Nanobody mutations at the surface of a bacterial aminotransferase

A phenylalanine sits on a helix of a bacterial aminotransferase, beside a leucine and an isoleucine from nearby strands. Together they form a hydrophobic patch bordered by loops and charged side chains. This enzyme is our target, and our binder is a nanobody. The structures and effects we discuss all come from a prediction model, and real binding may differ.

Here is the target: MLAAPQELLFGKGSALINDKRARTAQTPGGTGALRVAADFLAKNTPVKRVWVSNPSWPNHKSVFNSAGLEVREYNYYDAANHSLDFDALLASLSEAHAGDVVLFHGCCHNPTGIDPTLEQWQTLAQLSVEKGWLPLFDFAYQGFARGLEEDAEGLRAFVALHKELIVASSYSKNFGLYNERVGACTLVAADAETVDCALAR

And here is the starting nanobody: QVQLQESGGGLVQAGGSLRLSCTTSGFTFSIFAVSWFRQAPGEEREFVGRIYIKTGETRYADSVKGRFTISRDNAKNTFYLQMNSLKTEDTAVYYCAAKEGIFAPDYWGQGTQVTVSS

In silico complex, binder last:
Amino acid sequence: MLAAPQELLFGKGSALINDKRARTAQTPGGTGALRVAADFLAKNTPVKRVWVSNPSWPNHKSVFNSAGLEVREYNYYDAANHSLDFDALLASLSEAHAGDVVLFHGCCHNPTGIDPTLEQWQTLAQLSVEKGWLPLFDFAYQGFARGLEEDAEGLRAFVALHKELIVASSYSKNFGLYNERVGACTLVAADAETVDCALAR
Amino acid sequence: QVQLQESGGGLVQAGGSLRLSCTTSGFTFSIFAVSWFRQAPGEEREFVGRIYIKTGETRYADSVKGRFTISRDNAKNTFYLQMNSLKTEDTAVYYCAAKEGIFAPDYWGQGTQVTVSS
């Protein structure tokens, strides 16, 4: 069951899955996944600060603030050109320090609908490793932009370089004649022992 | 096997200085951060400061900012806590801890006693 959600995120045959570097918990909706992630970070890690895009889904700030985490914003949207202002994004994220969480929308950025290109995702992945950030992907809309595999390209660029990250996602489940949305929180660590120890706490 | 050992504790007069050392061994993996904590009798363990290994960035508790500094030796296996302008409320057992990632558990030293007299 849980391996199928990870295959959607990371792809079939992923070394990450085969090496058991990921553990997934089912949650009440995608908002539930974010709340689980925020509570885990606040309670079980030294993380104090989360960076979210400007603009972002309004509940991002409330979810992290209620867990006791400081929320800062990074620049994202160029309203004049209806595009991603990547230079401004990089400039504002230069203020994010080691141990900070940076929240990324895996695809279908809410509310702008503008996503990074693969090259931009690769740049962010490398910078995130260099700066010591913890990526947190909000991945509620996989499959809605370009397709299930294409929408995961940004996340997978990070997985290729990063030892630790969190994914808050949601999926449709078929129950007879209707779909039901189910949330999931996936924790990725450097090896199976580390991820198992983190969950035991 | 990972081991951390603190040293350098002792008795010091208020206003004085003391440097604690944390010697690390057995780490074959990258260390993400080294932290200092302290615990006074009857109190919960309190964060003092942290150094992030990859970037060299440091963080400090408000109660010690400007007075305490964390550094690392050239051989990269010893971490220092320089404590200046010591106050009697700094009296505690001081612990160093290291973690290999944000989700990894801390490895702890045994602690060293610091006593600040008036």

We number each chain sequentially, without an antibody scheme. At the start, the binder's CDR3 loop places Ile102 against target Thr45 and Leu134, and Phe103 against target Phe40, Leu134, Ile166 and their neighbours. Binder Arg50 and Lys99 rest on target Pro46, while Tyr52 and Glu57 of CDR2 meet the target loop from His97 to Gly99. We compare each design with the best so far, called the reference, beginning with this sequence.

1. We begin with E57H in CDR2, which comes out behind in the prediction. The glutamate lies against target His97 and hydrogen-bonds to the backbone of target Ala98. Histidine keeps the His97 contact and adds a hydrogen bond there, but gives up Ala98. The backbone bond may be the more valuable one, and we keep glutamate.

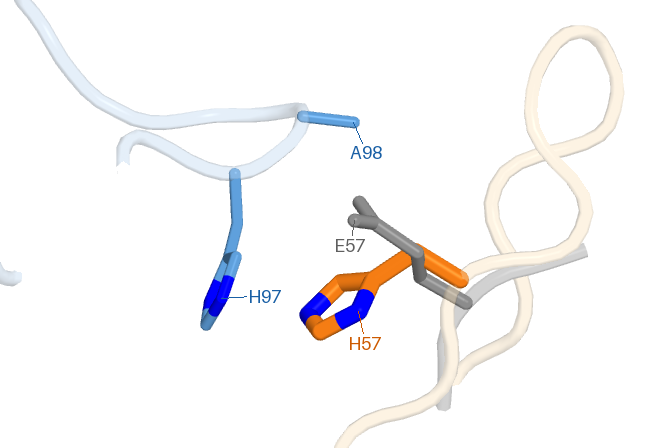
E57H beside target His97 and Ala98, with the old side chain in gray, the new one in orange and target residues in blue. Throughout, dashed lines are the polar contacts of just the one model drawn; the discussion ignores those that don't recur across predictions.

2. K99G, in CDR3, is expected to reduce affinity sharply. Lysine leans on target Pro46, whereas with glycine the model cannot place the nanobody reliably. Removing the side chain may cost that contact and also leave the loop too flexible. The starting sequence remains the reference.

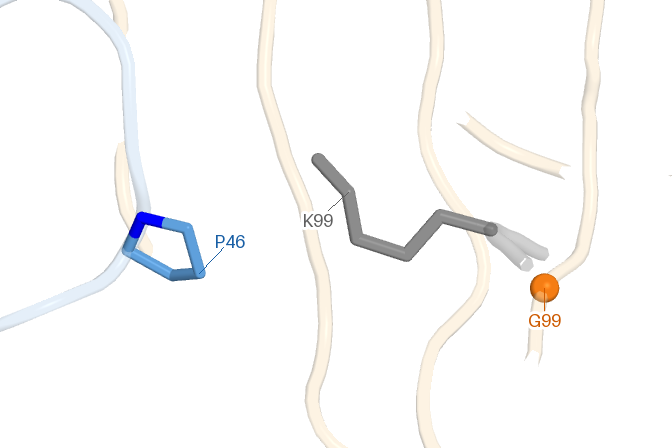
K99G with target Pro46.

3. F103L is predicted to be helpful and gives us a new reference. Leucine retains the ring's contacts with target Phe40, Leu134, Glu164 and Ile166, but loses Thr45, Leu187, Val188 and a backbone hydrogen bond to Arg201. Elsewhere, binder Phe29, Phe32 and Ile102 now reach target Ala190, Gly132 and Gly99, respectively. A smaller side chain on the patch may let the surrounding loops settle closer.

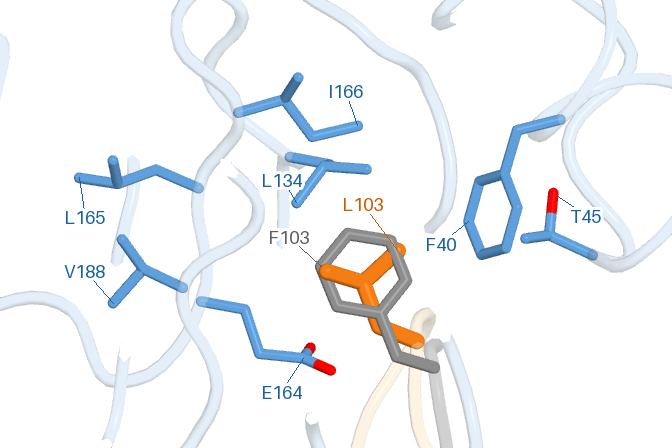
F103L among target Phe40, Thr45, Leu134, Glu164, Ile166 and Val188.

4. With A104Q, the nanobody is expected to be a much weaker binder. This CDR3 alanine only grazes target Glu164 and Thr194, and glutamine makes fuller contact with Thr194. That does not explain the loss, though the longer polar side chain may be hard to accommodate. Alanine stays.

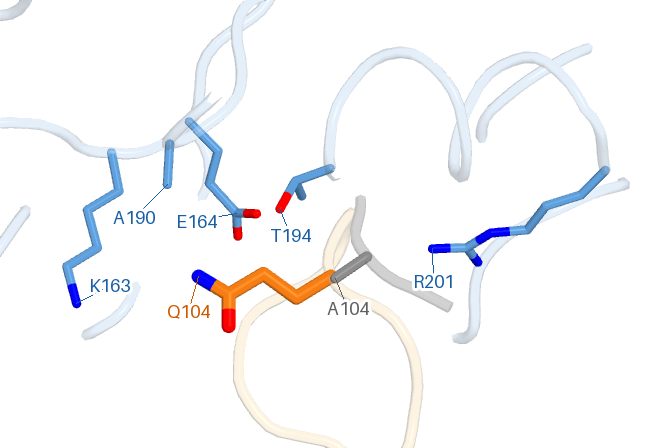
A104Q near target Glu164, Ala190, Thr194 and Arg201.

5. Next is G101Y, also in CDR3, which comes out far behind in the prediction. Glycine just brushes target Glu164, while tyrosine spreads across Lys163, Glu164 and Ala190. Despite some gains elsewhere, binder Phe29 loses target Ala190 and Asp191, and binder Phe32 loses target Gly132. The new ring seems to displace CDR1, and the reference keeps glycine.

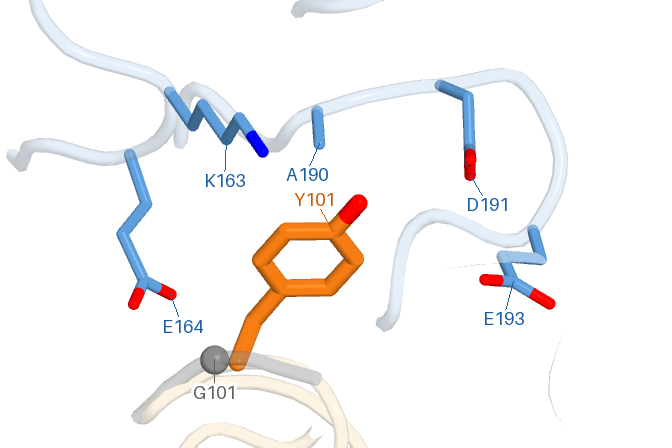
G101Y with target Lys163, Glu164, Ala190 and Asp191.

6. K99R is expected to enhance affinity, and we carry it forward. Like lysine, arginine rests on target Pro46, and it also brings its positive charge near target Arg201, which would ordinarily be unfavorable. The contacts therefore offer no clear explanation. Perhaps the broad, flat end of arginine fits this space better.

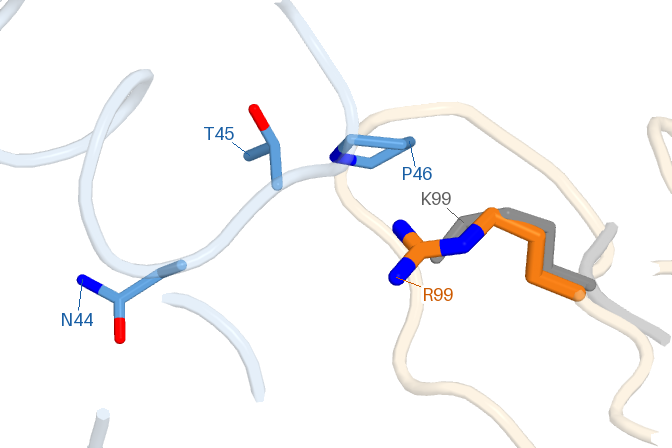
K99R alongside target Asn44, Thr45 and Pro46.

7. The CDR2 pair Y52R+E57Y is predicted to be very harmful. In the reference, binder Tyr52 covers target Ala98 and Gly99, and binder Glu57 hydrogen-bonds to target His97 and the Ala98 backbone. The double mutant has no dependable modelled position. It may have lost its hold on that loop, but we cannot divide the blame, and neither mutation is kept.

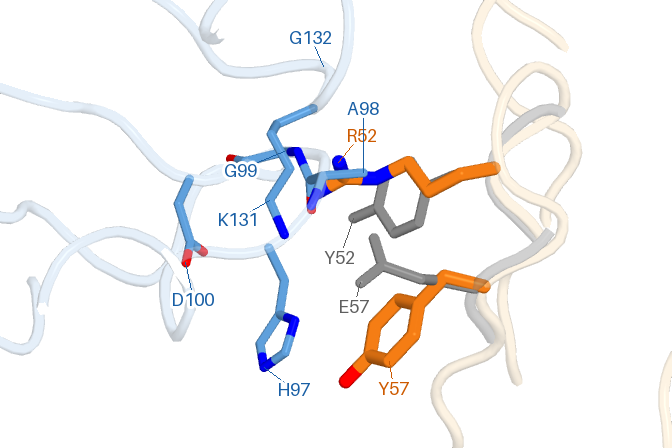
Y52R+E57Y laid onto the earlier design's pose, near target His97, Ala98, Gly99 and Asp100.

8. F32Y+I53V comes out ahead in the prediction, and both mutations join the reference. In CDR1, tyrosine preserves the ring contact with target Gly132 and adds hydrogen bonds to the backbones of target Gly99 and Gly132. Binder position 53, in CDR2, has no consistent target contact before or after. The new hydroxyl is a plausible cause, although neither mutation is tested alone.

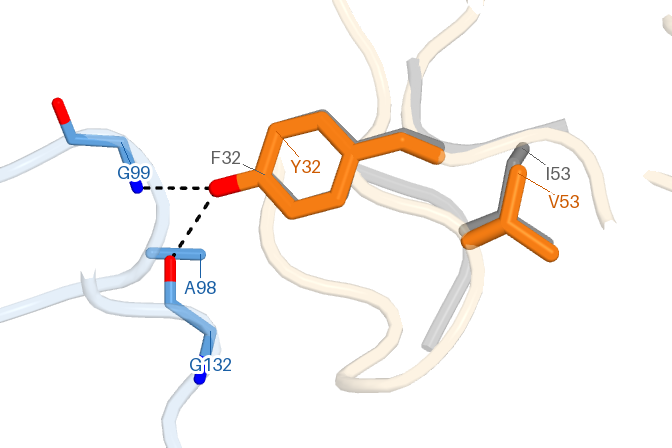
F32Y+I53V with target Ala98, Gly99 and Gly132.

9. Back in CDR3, G101N+L103F is expected to reduce affinity greatly. Asparagine presses on target Glu164, and the restored phenylalanine extends to target Thr45, Leu187, Val188 and Ala189. Meanwhile, binder Phe29 leaves target Ala190 and Asp191, and binder Tyr32 no longer lies against target Gly132. Extra bulk in CDR3 again appears to come at the expense of CDR1, and either mutation could contribute. The reference stands.

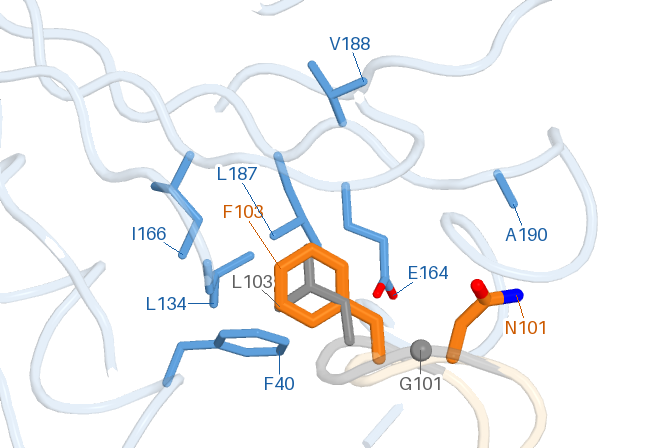
G101N+L103F among target Phe40, Leu134, Glu164, Ile166 and Val188.

10. F29S, in CDR1, is predicted to be harmless, with no real gain either. The phenylalanine lies on target Ala190 and Asp191, whereas serine merely skims target Lys163. The ring's contacts thus look dispensable, so their loss in earlier designs may be a symptom of a changed fit. We stay with Phe29.

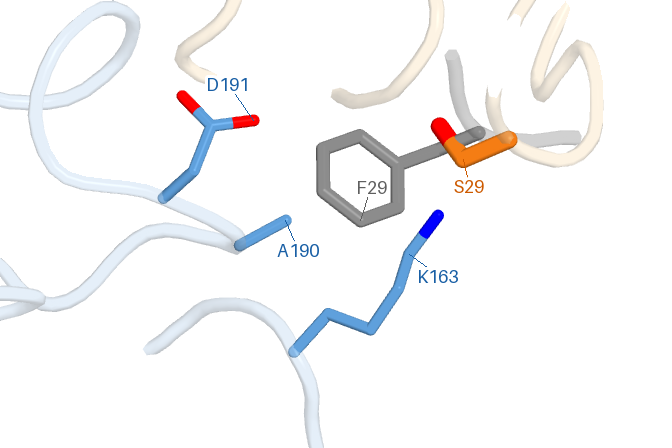
F29S near target Lys163, Ala190 and Asp191.

11. At the same position, F29L comes out about level in the prediction. Leucine keeps target Ala190 and lets go of Asp191, while binder Lys54 picks up target Glu130 and binder Arg99 approaches the like-charged target Arg201. These changes seem to be minor or to cancel, and the reference is unchanged.

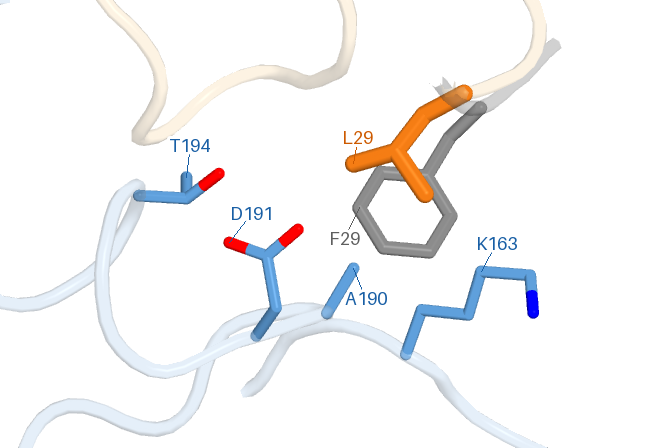
F29L near target Lys163, Ala190, Asp191 and Thr194.

12. The I102S design is expected to be a far weaker binder. Isoleucine spans target Thr45, Gly99 and Leu134, with its backbone hydrogen-bonded to target Glu164. With serine, the model finds no convincing arrangement of the complex. A small polar group probably cannot replace this hydrophobic bridge, and isoleucine is retained.

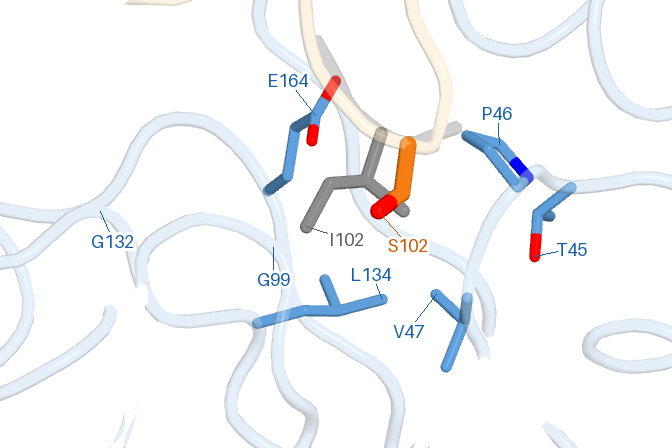
I102S with target Thr45, Gly99, Leu134 and Glu164.

13. R50L+E57L puts leucines into CDR2 and is predicted to be strongly harmful. Binder Leu50 meets target Pro46, which the reference's arginine hardly reaches. Binder Leu57 still touches target His97, but its side chain cannot hydrogen-bond to His97 or Ala98. Packing against target Lys131 and Gly132 is lost too. The missing Ala98 bond recalls E57H, though R50L may share responsibility. We keep neither.

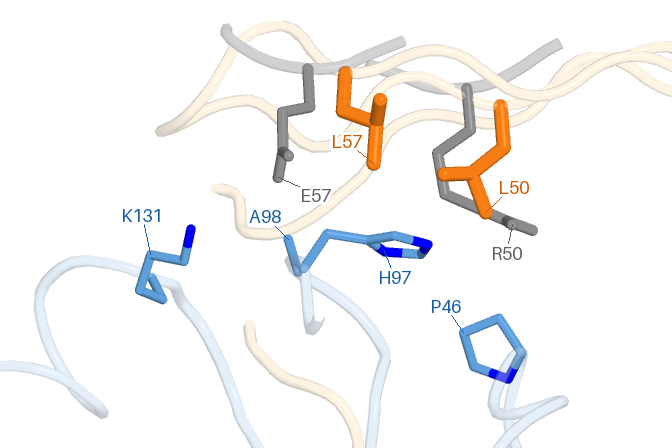
R50L+E57L with target Pro46, His97, Ala98 and Lys131.

14. F29N+R99A comes out far behind in the prediction. Neither new side chain holds a lasting target contact, and the nanobody shifts. Binder Tyr32 abandons target Gly99 and Gly132 for Pro46, while the binder's framework residues Phe37 and Phe47 meet target Thr194 and Asp196. Given K99G and the tolerance at position 29, R99A is the likelier cause, but it is not isolated here. The reference holds.

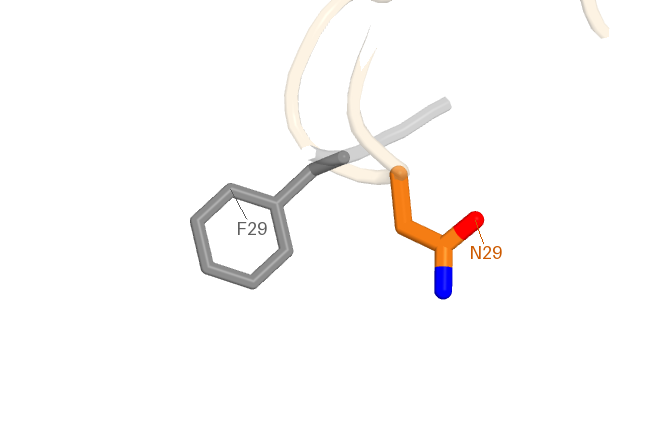
F29N with the old binder laid onto the new pose and no target residue close enough to draw.

15. L103W is expected to reduce affinity substantially. Tryptophan reaches beyond leucine's contacts to target Leu41, Thr45, Leu187 and Ala189, and hydrogen-bonds to the Val188 backbone. However, its own backbone bond to target Glu164 disappears, as do the bonds from binder Tyr32 to target Gly99 and Gly132. The large ring may fill the patch while pulling polar partners out of alignment. Leucine stays.

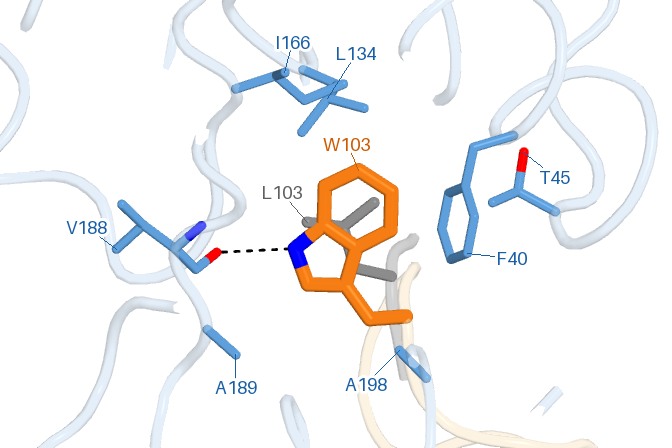
L103W among target Phe40, Thr45, Leu134, Ile166, Val188 and Ala189.

16. Y32Q+K54V is predicted to be harmful and is set aside. Glutamine reproduces neither the tyrosine's packing nor its bonds to the target glycines, and binder Ile102 loses target Thr45. In CDR2, valine stays at the fringe of target Val129 and Glu130, just as lysine does. This suggests that a rigid ring helps to position the hydrogen-bonding group, although K54V may also matter.

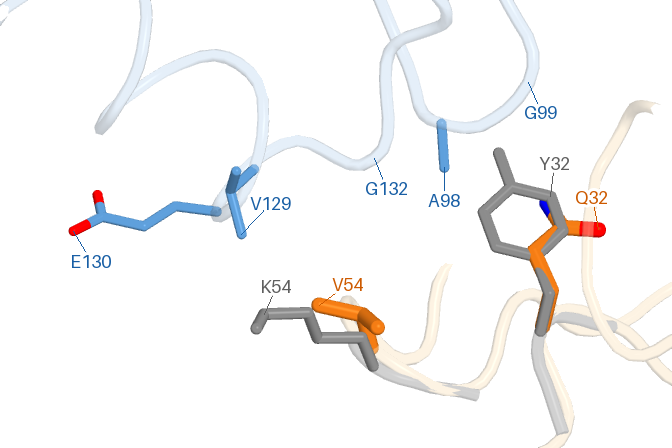
Y32Q+K54V with target Gly99, Val129, Glu130 and Gly132.

17. F29Y leaves the expected affinity about where it is. Tyrosine keeps the contacts with target Ala190 and Asp191 and adds a hydrogen bond to Asp191, while binder Arg99 draws near target Arg201. A bond at the edge of an interface may do little more than replace one to water. The reference keeps phenylalanine.

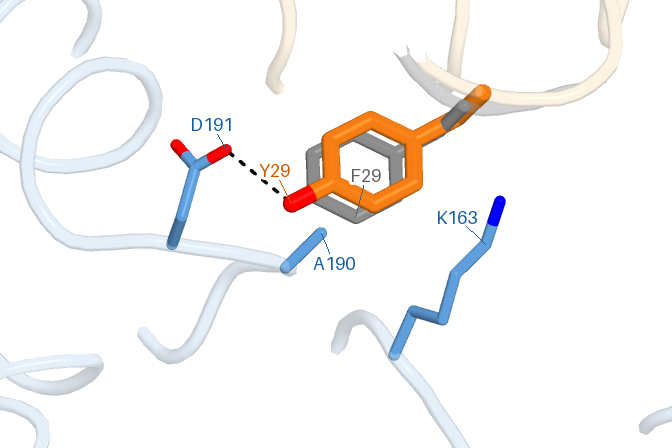
F29Y beside target Lys163, Ala190 and Asp191.

The best overall is design 8, carrying F32Y+I53V+K99R+F103L. It is expected to be a much stronger binder than the starting nanobody, although the model is only moderately confident in its interface.

Its sequence is: QVQLQESGGGLVQAGGSLRLSCTTSGFTFSIYAVSWFRQAPGEEREFVGRIYVKTGETRYADSVKGRFTISRDNAKNTFYLQMNSLKTEDTAVYYCAAREGILAPDYWGQGTQVTVSS

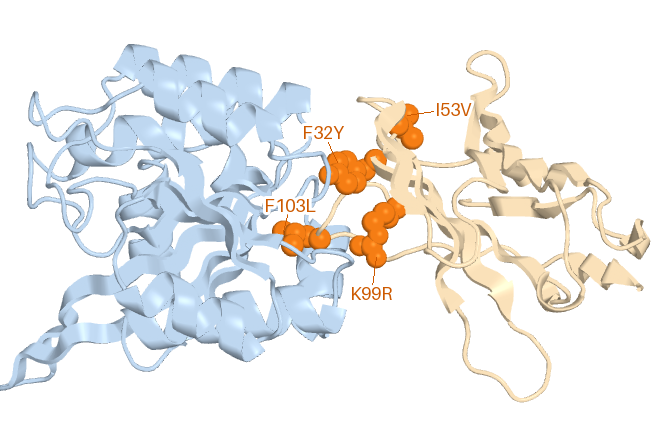
The whole final complex, with the target in pale blue, the binder in pale orange and side chains that differ from the start as orange spheres.

So what does this target want from a binder? At the centre, the predictions favor medium-sized aliphatic side chains, with binder Ile102 and Leu103 covering the patch around target Phe40 and Leu134 and their backbones bonded to target Glu164. They favor small neighbours, glycine at binder position 101 and alanine at 104, and a long side chain at 99, preferably arginine, against target Pro46.

Around that centre, the predictions favor hydrogen bonds to the target's loop backbone, from binder Tyr32 to target Gly99 and Gly132 and from binder Glu57 to target Ala98. Binder Tyr52 lies alongside, though its separate contribution is untested. Binder position 29 is permissive, with serine, leucine and tyrosine all faring about as well as phenylalanine.

The predictions argue against cutting binder positions 99 or 102 down to small residues, enlarging 101 or 104, placing an aromatic ring at 103, or replacing Glu57. Several designs gain contacts locally and still fall far behind, so the side chains favored here appear to be those that fill their own space while leaving the neighbouring loops in place.